The target is a bacterial protein containing an HxlR-type helix-turn-helix domain. Its binding site is mostly helical and mixes nonpolar and charged side chains.

Target sequence: MDVTTLEAPSLEAPSLEAADRADAVPDIVHSPGACRVIGDILSRVGDKWSMLVVMTLLEGDRHFNELKRAIDGISQQMLSRTLRALERDGLVVRTVHASVPVRVEYALSDLGRSLSRPVKELGAWAFANRPAIEESRSVFDRREGD

Starting minibinder, 63 residues in three helices: SVEEEFIRELDDIIARANSGEISKKEGRGLIRKAAIKVYATAPDEVSKEVLLYALHVFLSLMN

Structure prediction before any mutation:
């Protein structure tokens, strides 16, 4: 009872999905670090606060309080978390100016700016296919409910 | 619905920018403000597909 109850392997995504991932990374340099960075960046596209921060920084660099004022409804905690995540993913550059008081400026990195084209194409695809996706969801949900 | 109204607003903005009624910079500002308003007032009523569409329309005016 005590020793044989190792559940556990369900914690990790089964390694069998590796074959499926081969189709998901066709054009990317086969380096684990590069794949993780690109995957992390793609995961940010659907995040609402990240999207608004990126849109704002595409129009120019901003100090923290400027971003807070530009994005109505964002809390200071949420903006801080969003900027840290974008910085960790390499999409945003944080610059500390040694003035009195210290000023912190945020800008899109070259990596962050380079996402414009693939994100634009993904958005077009997603929206053009929205009716088909909704229909598929509807069919599935009727089958599950009845 | 909030989502349908948002889509119509985005489509109106892009049409006005493409016709020259407003500049591309003005169009981008209007798209950003519309997205901010939706997030502030009804964050859970817009699908990810439509959020990606908003970003797509915004980026289409970067040229």
């Amino acid at each position: 009872m005590d020793v044989t109850t190792l559940e556990a392997p369900s914690l990790e995504a089964p390694s069998l999905e590796a074959a499926d991932r081969a189709d998901a990374v066709p054009d990317i340099v086969h380096s684990p670090g590069a794949c993780r960075v690109i995957g992390d960046i793609l995961s940010r596209v659907g995040d609402k606060w990240s999207m608004l921060v990126v849109m704002t920084l595409l129009e120019g660099d901003r100090h923290f309080n400027e971003l807070k004022r530009a994005i109505d409804g964002i809390s200071q905690q949420m903006l801080s978390r969003t900027l840290r995540a974008l910085e960790r993913d390499g999409l945003v550059v944080r610059t500390v100016h040694a003035s009195v008081p210290v000023r912190v400026e945020y800008a899109l990195s070259d990596l962050g700016r380079s996402l414009s084209r693939p994100v634009k194409e993904l958005g077009a695809w997603a929206f053009a296919n929205r009716p088909a996706i909704e229909e598929s969801r509807s069919v599935f949900d009727r089958r599950e409910g009845d | 619905s909030v989502e349908e109204e948002f889509i119509r607003e985005l489509d109106d903005i892009i049409a006005r920018a493409n016709s020259g009624e407003i500049s591309k910079k003005e169009g981008r500002g209007l798209i950003r403000k519309a997205a901010i308003k939706v997030y502030a007032t009804a964050p859970d009523e817009v699908s990810k597909e439509v959020l990606l569409y908003a970003l797509h329309v915004f980026l289409s005016l970067m040229n």

All structures and binding outcomes here come from computation rather than measurement. Each variant is compared with the working design, the best so far, and its mutations are kept only where stated. Mutated residues belong to the binder, and the residues they touch to the target.

## Variant 1

Q: Tyr39 touches target Lys48, Met51 and Leu52, Tyr53 meets Phe127, and Ala54 grazes Met55. What do Tyr39Asp, Tyr53Met and Ala54Met do?

A: Predicted binding is greatly reduced, and no reliable complex emerges. Aspartate may suit the largely nonpolar surroundings of Tyr39 poorly.

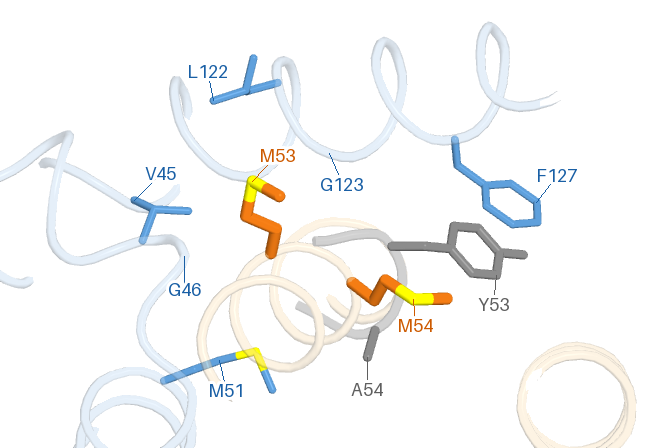
Tyr53Met and Ala54Met are overlaid on the earlier pose near target Met51 and Phe127, with old side chains gray, new ones orange and target residues blue. Each close-up shows one of several predicted models, with close polar atoms joined by dashes; the text follows the consensus of the predictions, so the two can differ.

## Variant 2

Q: How do Arg32Tyr, Tyr39Glu and Phe58Asn fare, given that Arg32 and Phe58 touch target Met55, and Tyr39 touches Leu52?

A: The variant ranks far lower, with its placement uncertain. Trading two aromatic rings for polar groups probably sacrifices hydrophobic contact.

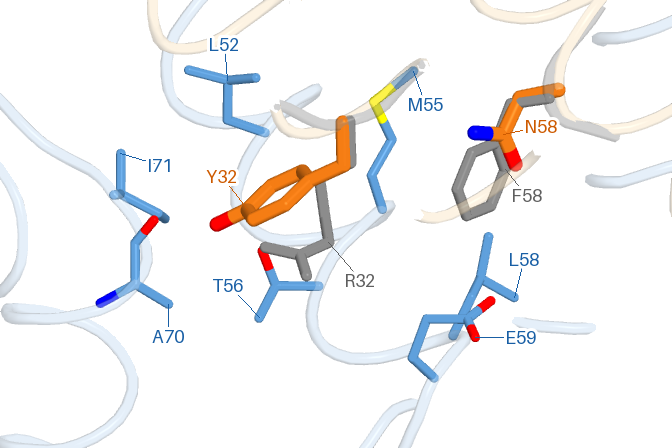
Arg32Tyr and Phe58Asn are overlaid on the earlier pose near target Met55 and Glu59.

## Variant 3

Q: Ile7, in helix 1, touches target Phe127, and Arg28 forms a salt bridge with Glu59. What follows from Ile7Phe and Arg28Tyr?

A: The variant is predicted to bind more weakly. Phe7 meets target Arg130 instead, and Tyr28 touches Glu59 without pairing charges. Either change could be responsible, although binder Arg32 takes over the bridge.

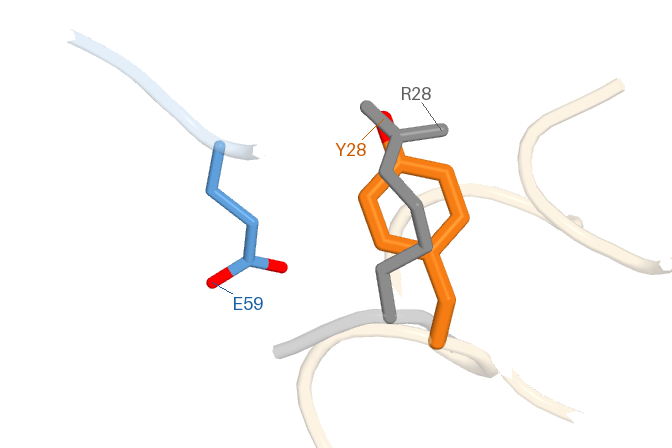
Arg28Tyr is shown beside target Glu59.

## Variant 4

Q: Arg32 touches target Met55 and Thr56, Ala40 grazes Asp72, and Glu49 pairs with Arg137. What about Arg32Leu, Ala40Lys and Glu49Ala?

A: They are strongly disfavored by the calculation, which finds no convincing arrangement. Removing the Glu49 salt bridge may contribute.

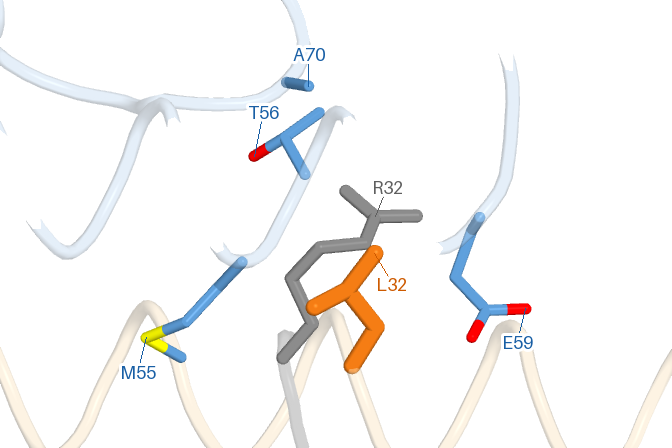
Arg32Leu appears with target Met55 and Thr56.

## Variant 5

Q: Arg28Tyr, Ile36Arg and Leu55Trp replace residues touching target Glu59, Leu52 and Val119, respectively. What happens?

A: Predicted binding drops sharply, leaving no dependable structure. A charge at 36 or a bulky double ring at 55 may fit these largely nonpolar spots badly.

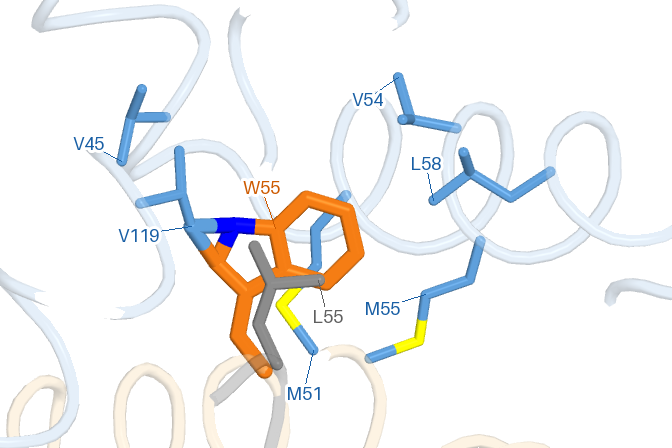
Leu55Trp is drawn with target Met51, Met55 and Val119.

## Variant 6

Q: In helix 3, Leu51 touches target Met51, Tyr53 meets Phe127, and Leu59 contacts Ser116, Val119 and Lys120. How do Leu51Arg, Tyr53Trp and Leu59Val rank?

A: They rank far lower, and the binder cannot be placed reliably. Arginine's charge and valine's shorter reach are plausible causes.

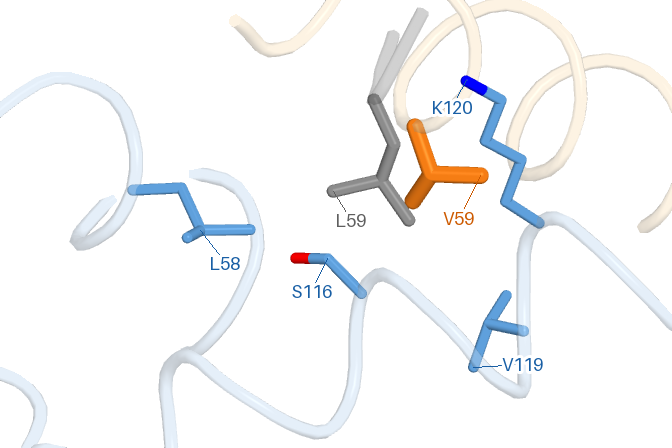
Leu59Val appears near target Ser116, Val119 and Lys120.

## Variant 7

Q: Leu51 lies against target Met51, and Leu59 against Ser116, Val119 and Lys120. What do Leu51Tyr and Leu59Phe do?

A: This variant is predicted to bind much more tightly and becomes the working design. Tyr51 hydrogen-bonds to the backbone of target Val45 and Asp47, while Phe59 adds Met51 and Leu58 to leucine's partners. The polar anchoring, the fuller hydrophobic contact or both may explain the gain.

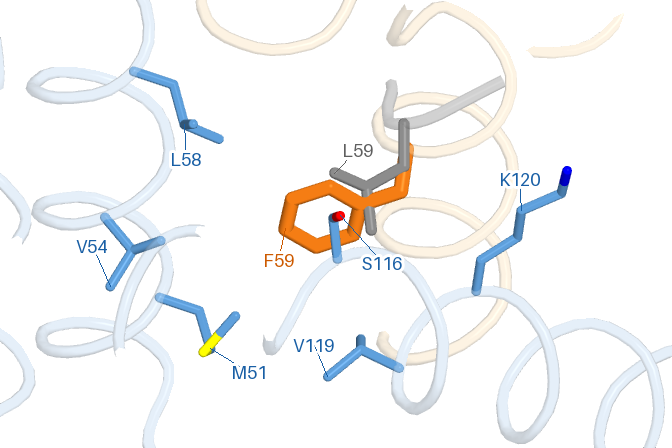
Leu59Phe is shown with target Met51, Leu58 and Val119.

## Variant 8

Q: In helix 2, Ile36 touches target Leu52, Ile71 and Asp72, Tyr39 meets Lys48 and Leu52, and Ala40 grazes Asp72. What follows from Ile36Met, Tyr39Ile and Ala40Lys?

A: Predicted binding is much reduced. Met36 keeps the same partners, Ile39 adds Trp49 and Lys40 pairs with Asp72, but binder Tyr51 loses its bond to Val45. That loss, or the missing ring at 39, may outweigh the new salt bridge.

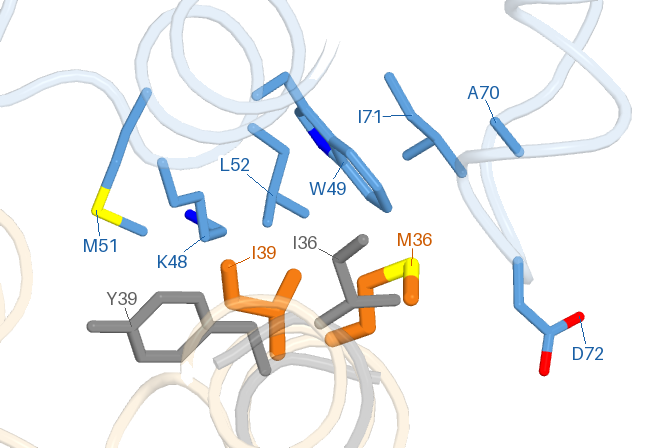
Ile36Met and Tyr39Ile appear with target Lys48, Leu52 and Ile71.

## Variant 9

Q: Tyr39 touches target Lys48 and Leu52, while Phe59 and loop residue Met62 both reach Leu58. How do Tyr39Leu, Phe59Leu and Met62Leu fare?

A: The calculation strongly disfavors them and yields no trustworthy complex. Leucine perhaps cannot replace the broad surfaces of the rings.

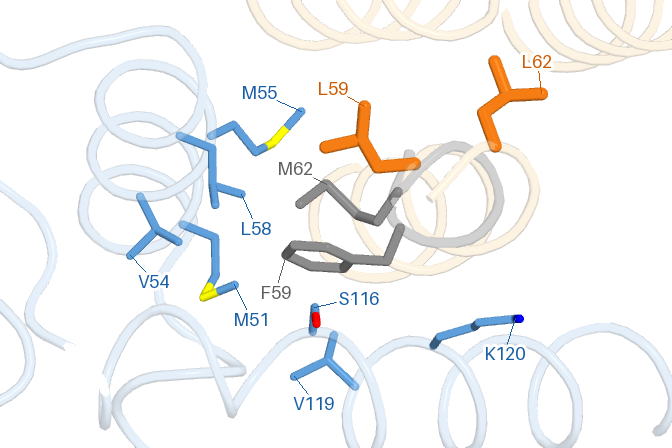
Phe59Leu and Met62Leu are overlaid on the earlier pose near target Leu58 and Ser116.

## Variant 10

Q: Ile31 grazes target Met55, Arg32 rests against it, and Glu49 pairs with Arg137. What do Ile31Glu, Arg32Val and Glu49Lys do?

A: The variant ranks far lower, with no clear binding geometry. Lys49 would likely be repelled by target Arg130 and Arg137.

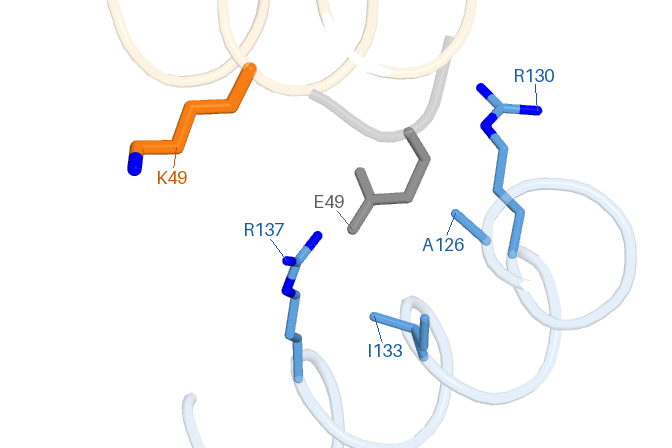
Glu49Lys is overlaid on the earlier pose near target Arg130 and Arg137.

## Variant 11

Q: Ala35 grazes target Leu52, binder Lys48 has no lasting partner, and Met62 touches Leu58. What about Ala35Leu, Lys48Asp and Met62Leu?

A: Predicted binding is improved, and all three enter the working design. Leu35 rests against target Leu52 and Met55, Asp48 stays free, and Leu62 only brushes the surface. Added hydrophobic contact at 35 is a plausible cause, though it is not tested alone.

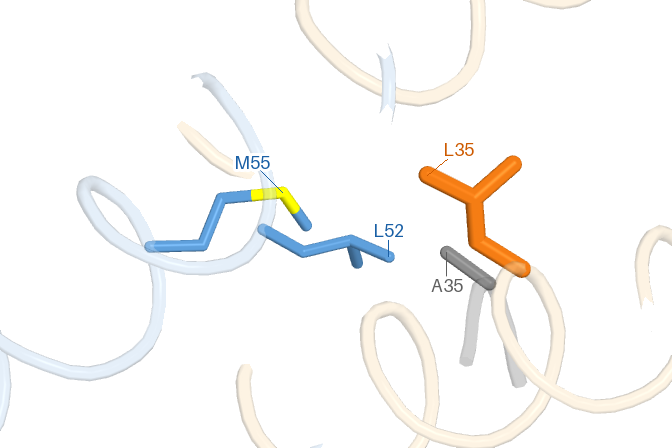
Ala35Leu is drawn beside target Leu52 and Met55.

## Variant 12

Q: Arg28 pairs with target Glu59, Leu35 touches Leu52 and Met55, and loop residue Ser47 grazes Arg130. How do Arg28His, Leu35Met and Ser47Asp fare?

A: The variant is predicted to bind much more weakly. Met35 keeps leucine's partners, but His28 and Asp47 have none. Although binder Arg32 now bridges to Glu59, helix 3 loses contacts with target Leu122, Ala126 and Arg130, which may matter more.

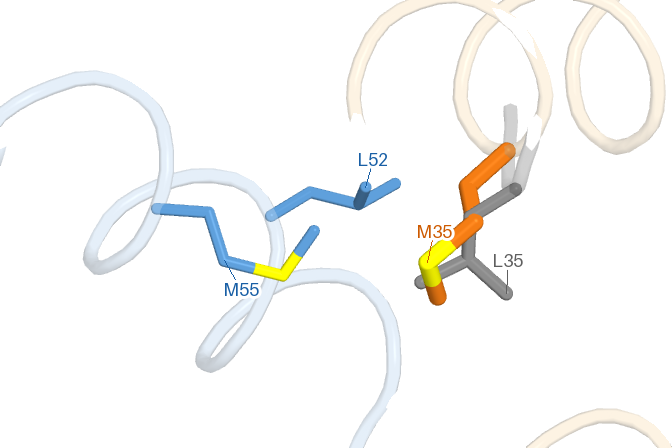
Leu35Met is shown beside target Leu52 and Met55.

## Variant 13

Q: Ile14 has no regular partner, Ile36 touches target Leu52 and Asp72, and Leu55 meets Met51 and Val119. What follows from Ile14Arg, Ile36Met and Leu55Tyr?

A: The variant ranks higher and becomes the working design. Met36 adds target Ile71 and Tyr55 adds Met55, while Arg14 makes no lasting contact. Longer reach at 36 and 55 may improve the nonpolar fit.

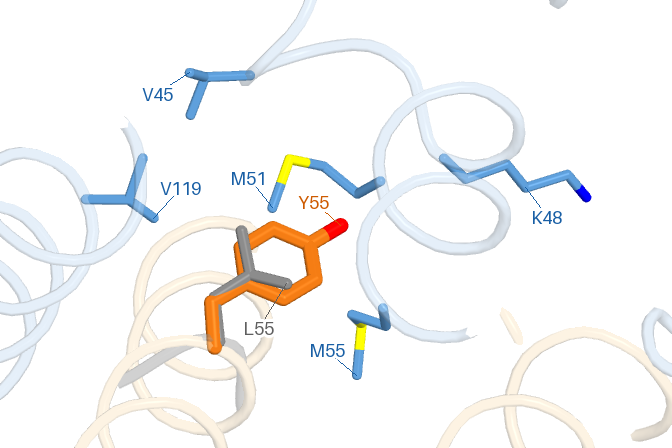
Leu55Tyr appears with target Met51, Met55 and Val119.

## Variant 14

Q: Tyr39 touches target Lys48 and Leu52, Val50 meets Phe127 and Arg130, and Tyr55 covers Met51, Met55 and Val119. What do Tyr39Phe, Val50Leu and Tyr55Arg do?

A: Predicted binding falls steeply. Phe39 keeps the same partners, but Leu50 loses Arg130 and Arg55 loses Met55. Placing a charge against this hydrophobic patch is probably costly.

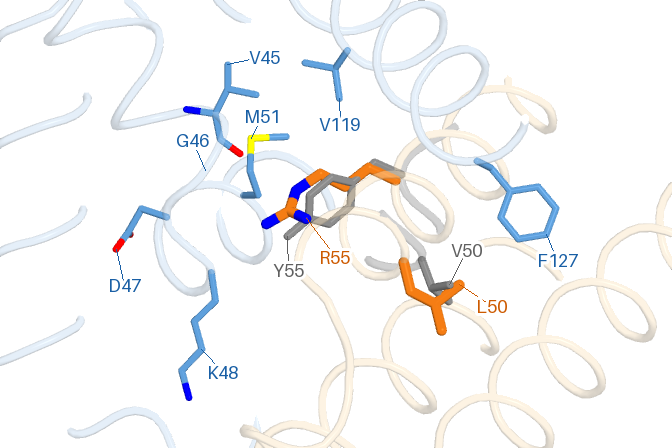
Tyr55Arg and Val50Leu are drawn with target Met51, Val119 and Phe127.

## Variant 15

Q: Tyr55 and Phe59 both touch target Met51 and Val119, and Leu62 grazes Ser116. How do the reversions Tyr55Leu, Phe59Leu and Leu62Met rank?

A: They rank lower. Leu55 keeps tyrosine's partners and Met62 regains target Leu58, but Leu59 loses Met51 and Leu58. This suggests that a ring at 59 fills the space better.

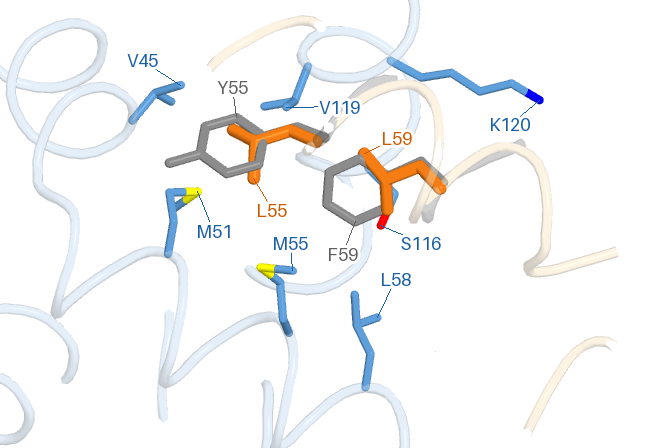
Phe59Leu and Tyr55Leu appear with target Met51, Leu58 and Val119.

## Variant 16

Q: Arg28 pairs with target Glu59, Tyr39 touches Lys48 and Leu52, and Val50 meets Phe127 and Arg130. What about Arg28His, Tyr39Trp and Val50Ser?

A: The set is disfavored by the calculation. Trp39 keeps the same partners, His28 hydrogen-bonds to Glu59, and Ser50 merely brushes Arg130. Losing the salt bridge or valine's nonpolar contact could explain the drop.

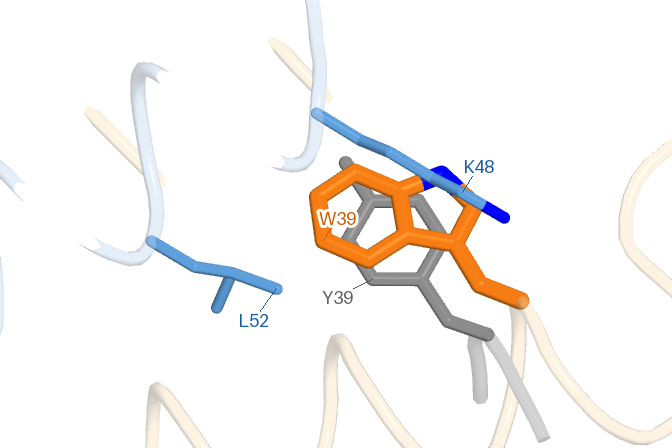
Tyr39Trp is shown beside target Lys48 and Leu52.

## Variant 17

Q: Ile7 touches target Phe127, while His56 lies against Gly123 and Ala124 and hydrogen-bonds to the Lys120 backbone. What do Ile7Met and His56Phe do?

A: Predicted binding is greatly reduced. Phe56 keeps histidine's neighbors but cannot form the hydrogen bond, Met7 loses hold of the target, and binder Glu3 loses its salt bridge to Arg130. Any of these may contribute.

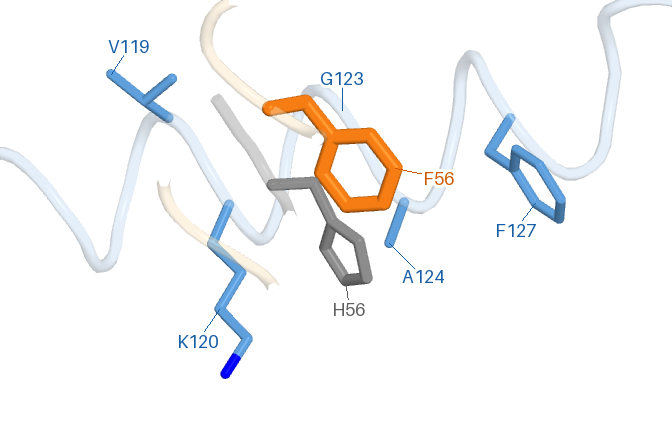
His56Phe appears with target Lys120, Gly123 and Ala124.

## Variant 18

Q: Tyr53 touches target Phe127, Phe59 sits among Met51, Leu58 and Val119, and Leu62 grazes Ser116. How do Tyr53Gln, Phe59Val and Leu62Asp fare?

A: The variant ranks far lower, and no credible complex results. Removing both rings likely strips away important hydrophobic contact.

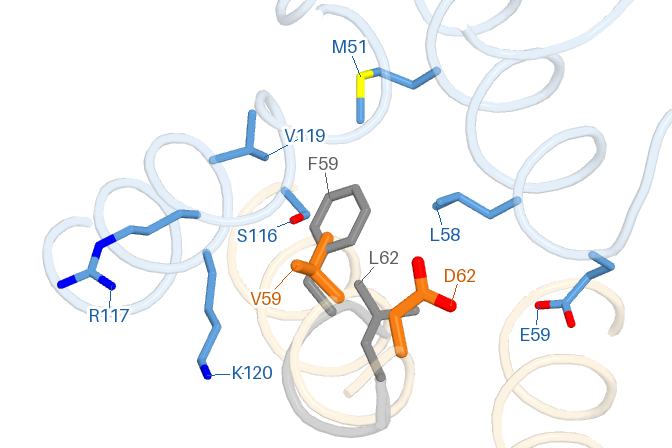
Phe59Val and Leu62Asp are overlaid on the earlier pose near target Leu58, Ser116 and Val119.

## What the target wants

Variant 13 is the best overall and is predicted to bind much more tightly than the start. It carries Ile14Arg, Ala35Leu, Ile36Met, Lys48Asp, Leu51Tyr, Leu55Tyr, Leu59Phe and Met62Leu.

Final sequence: SVEEEFIRELDDIRARANSGEISKKEGRGLIRKALMKVYATAPDEVSDEVYLYAYHVFFSLLN

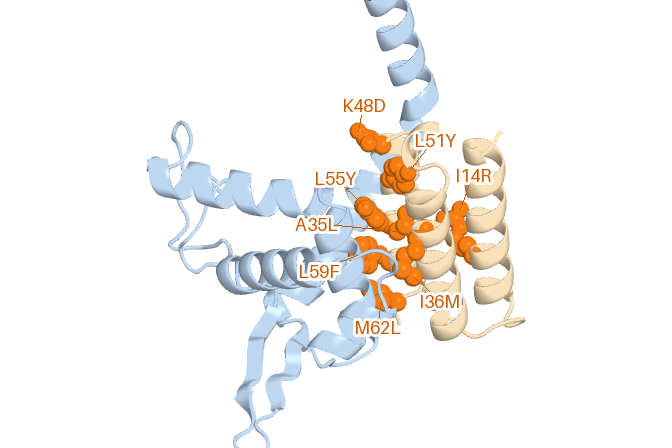
The final complex shows the target in pale blue and the binder in pale orange, with side chains changed from the start as orange spheres.

The predictions favor a hydrophobic face on helices 2 and 3. Aromatic binder residues Tyr55, Phe58 and Phe59 cover target Met51, Met55, Leu58 and Val119, while binder Leu35, Met36 and Tyr39 extend the face toward target Leu52 and Ile71. Binder Ile7, Val50 and Tyr53 gather around target Phe127. Tyr51 arrives with the large gain, but its backbone hydrogen bonds do not persist.

Around this face, the favored designs keep salt bridges from binder Glu3, Arg28 and Glu49 to target Arg130, Glu59 and Arg137, respectively, and a hydrogen bond from His56 to the target Lys120 backbone.

The calculation disfavors variants that remove these polar links, put charge at binder positions 36, 39 or 55, shrink residue 59 or replace Tyr39. Because the mutations always come in groups, each single-position preference remains an inference.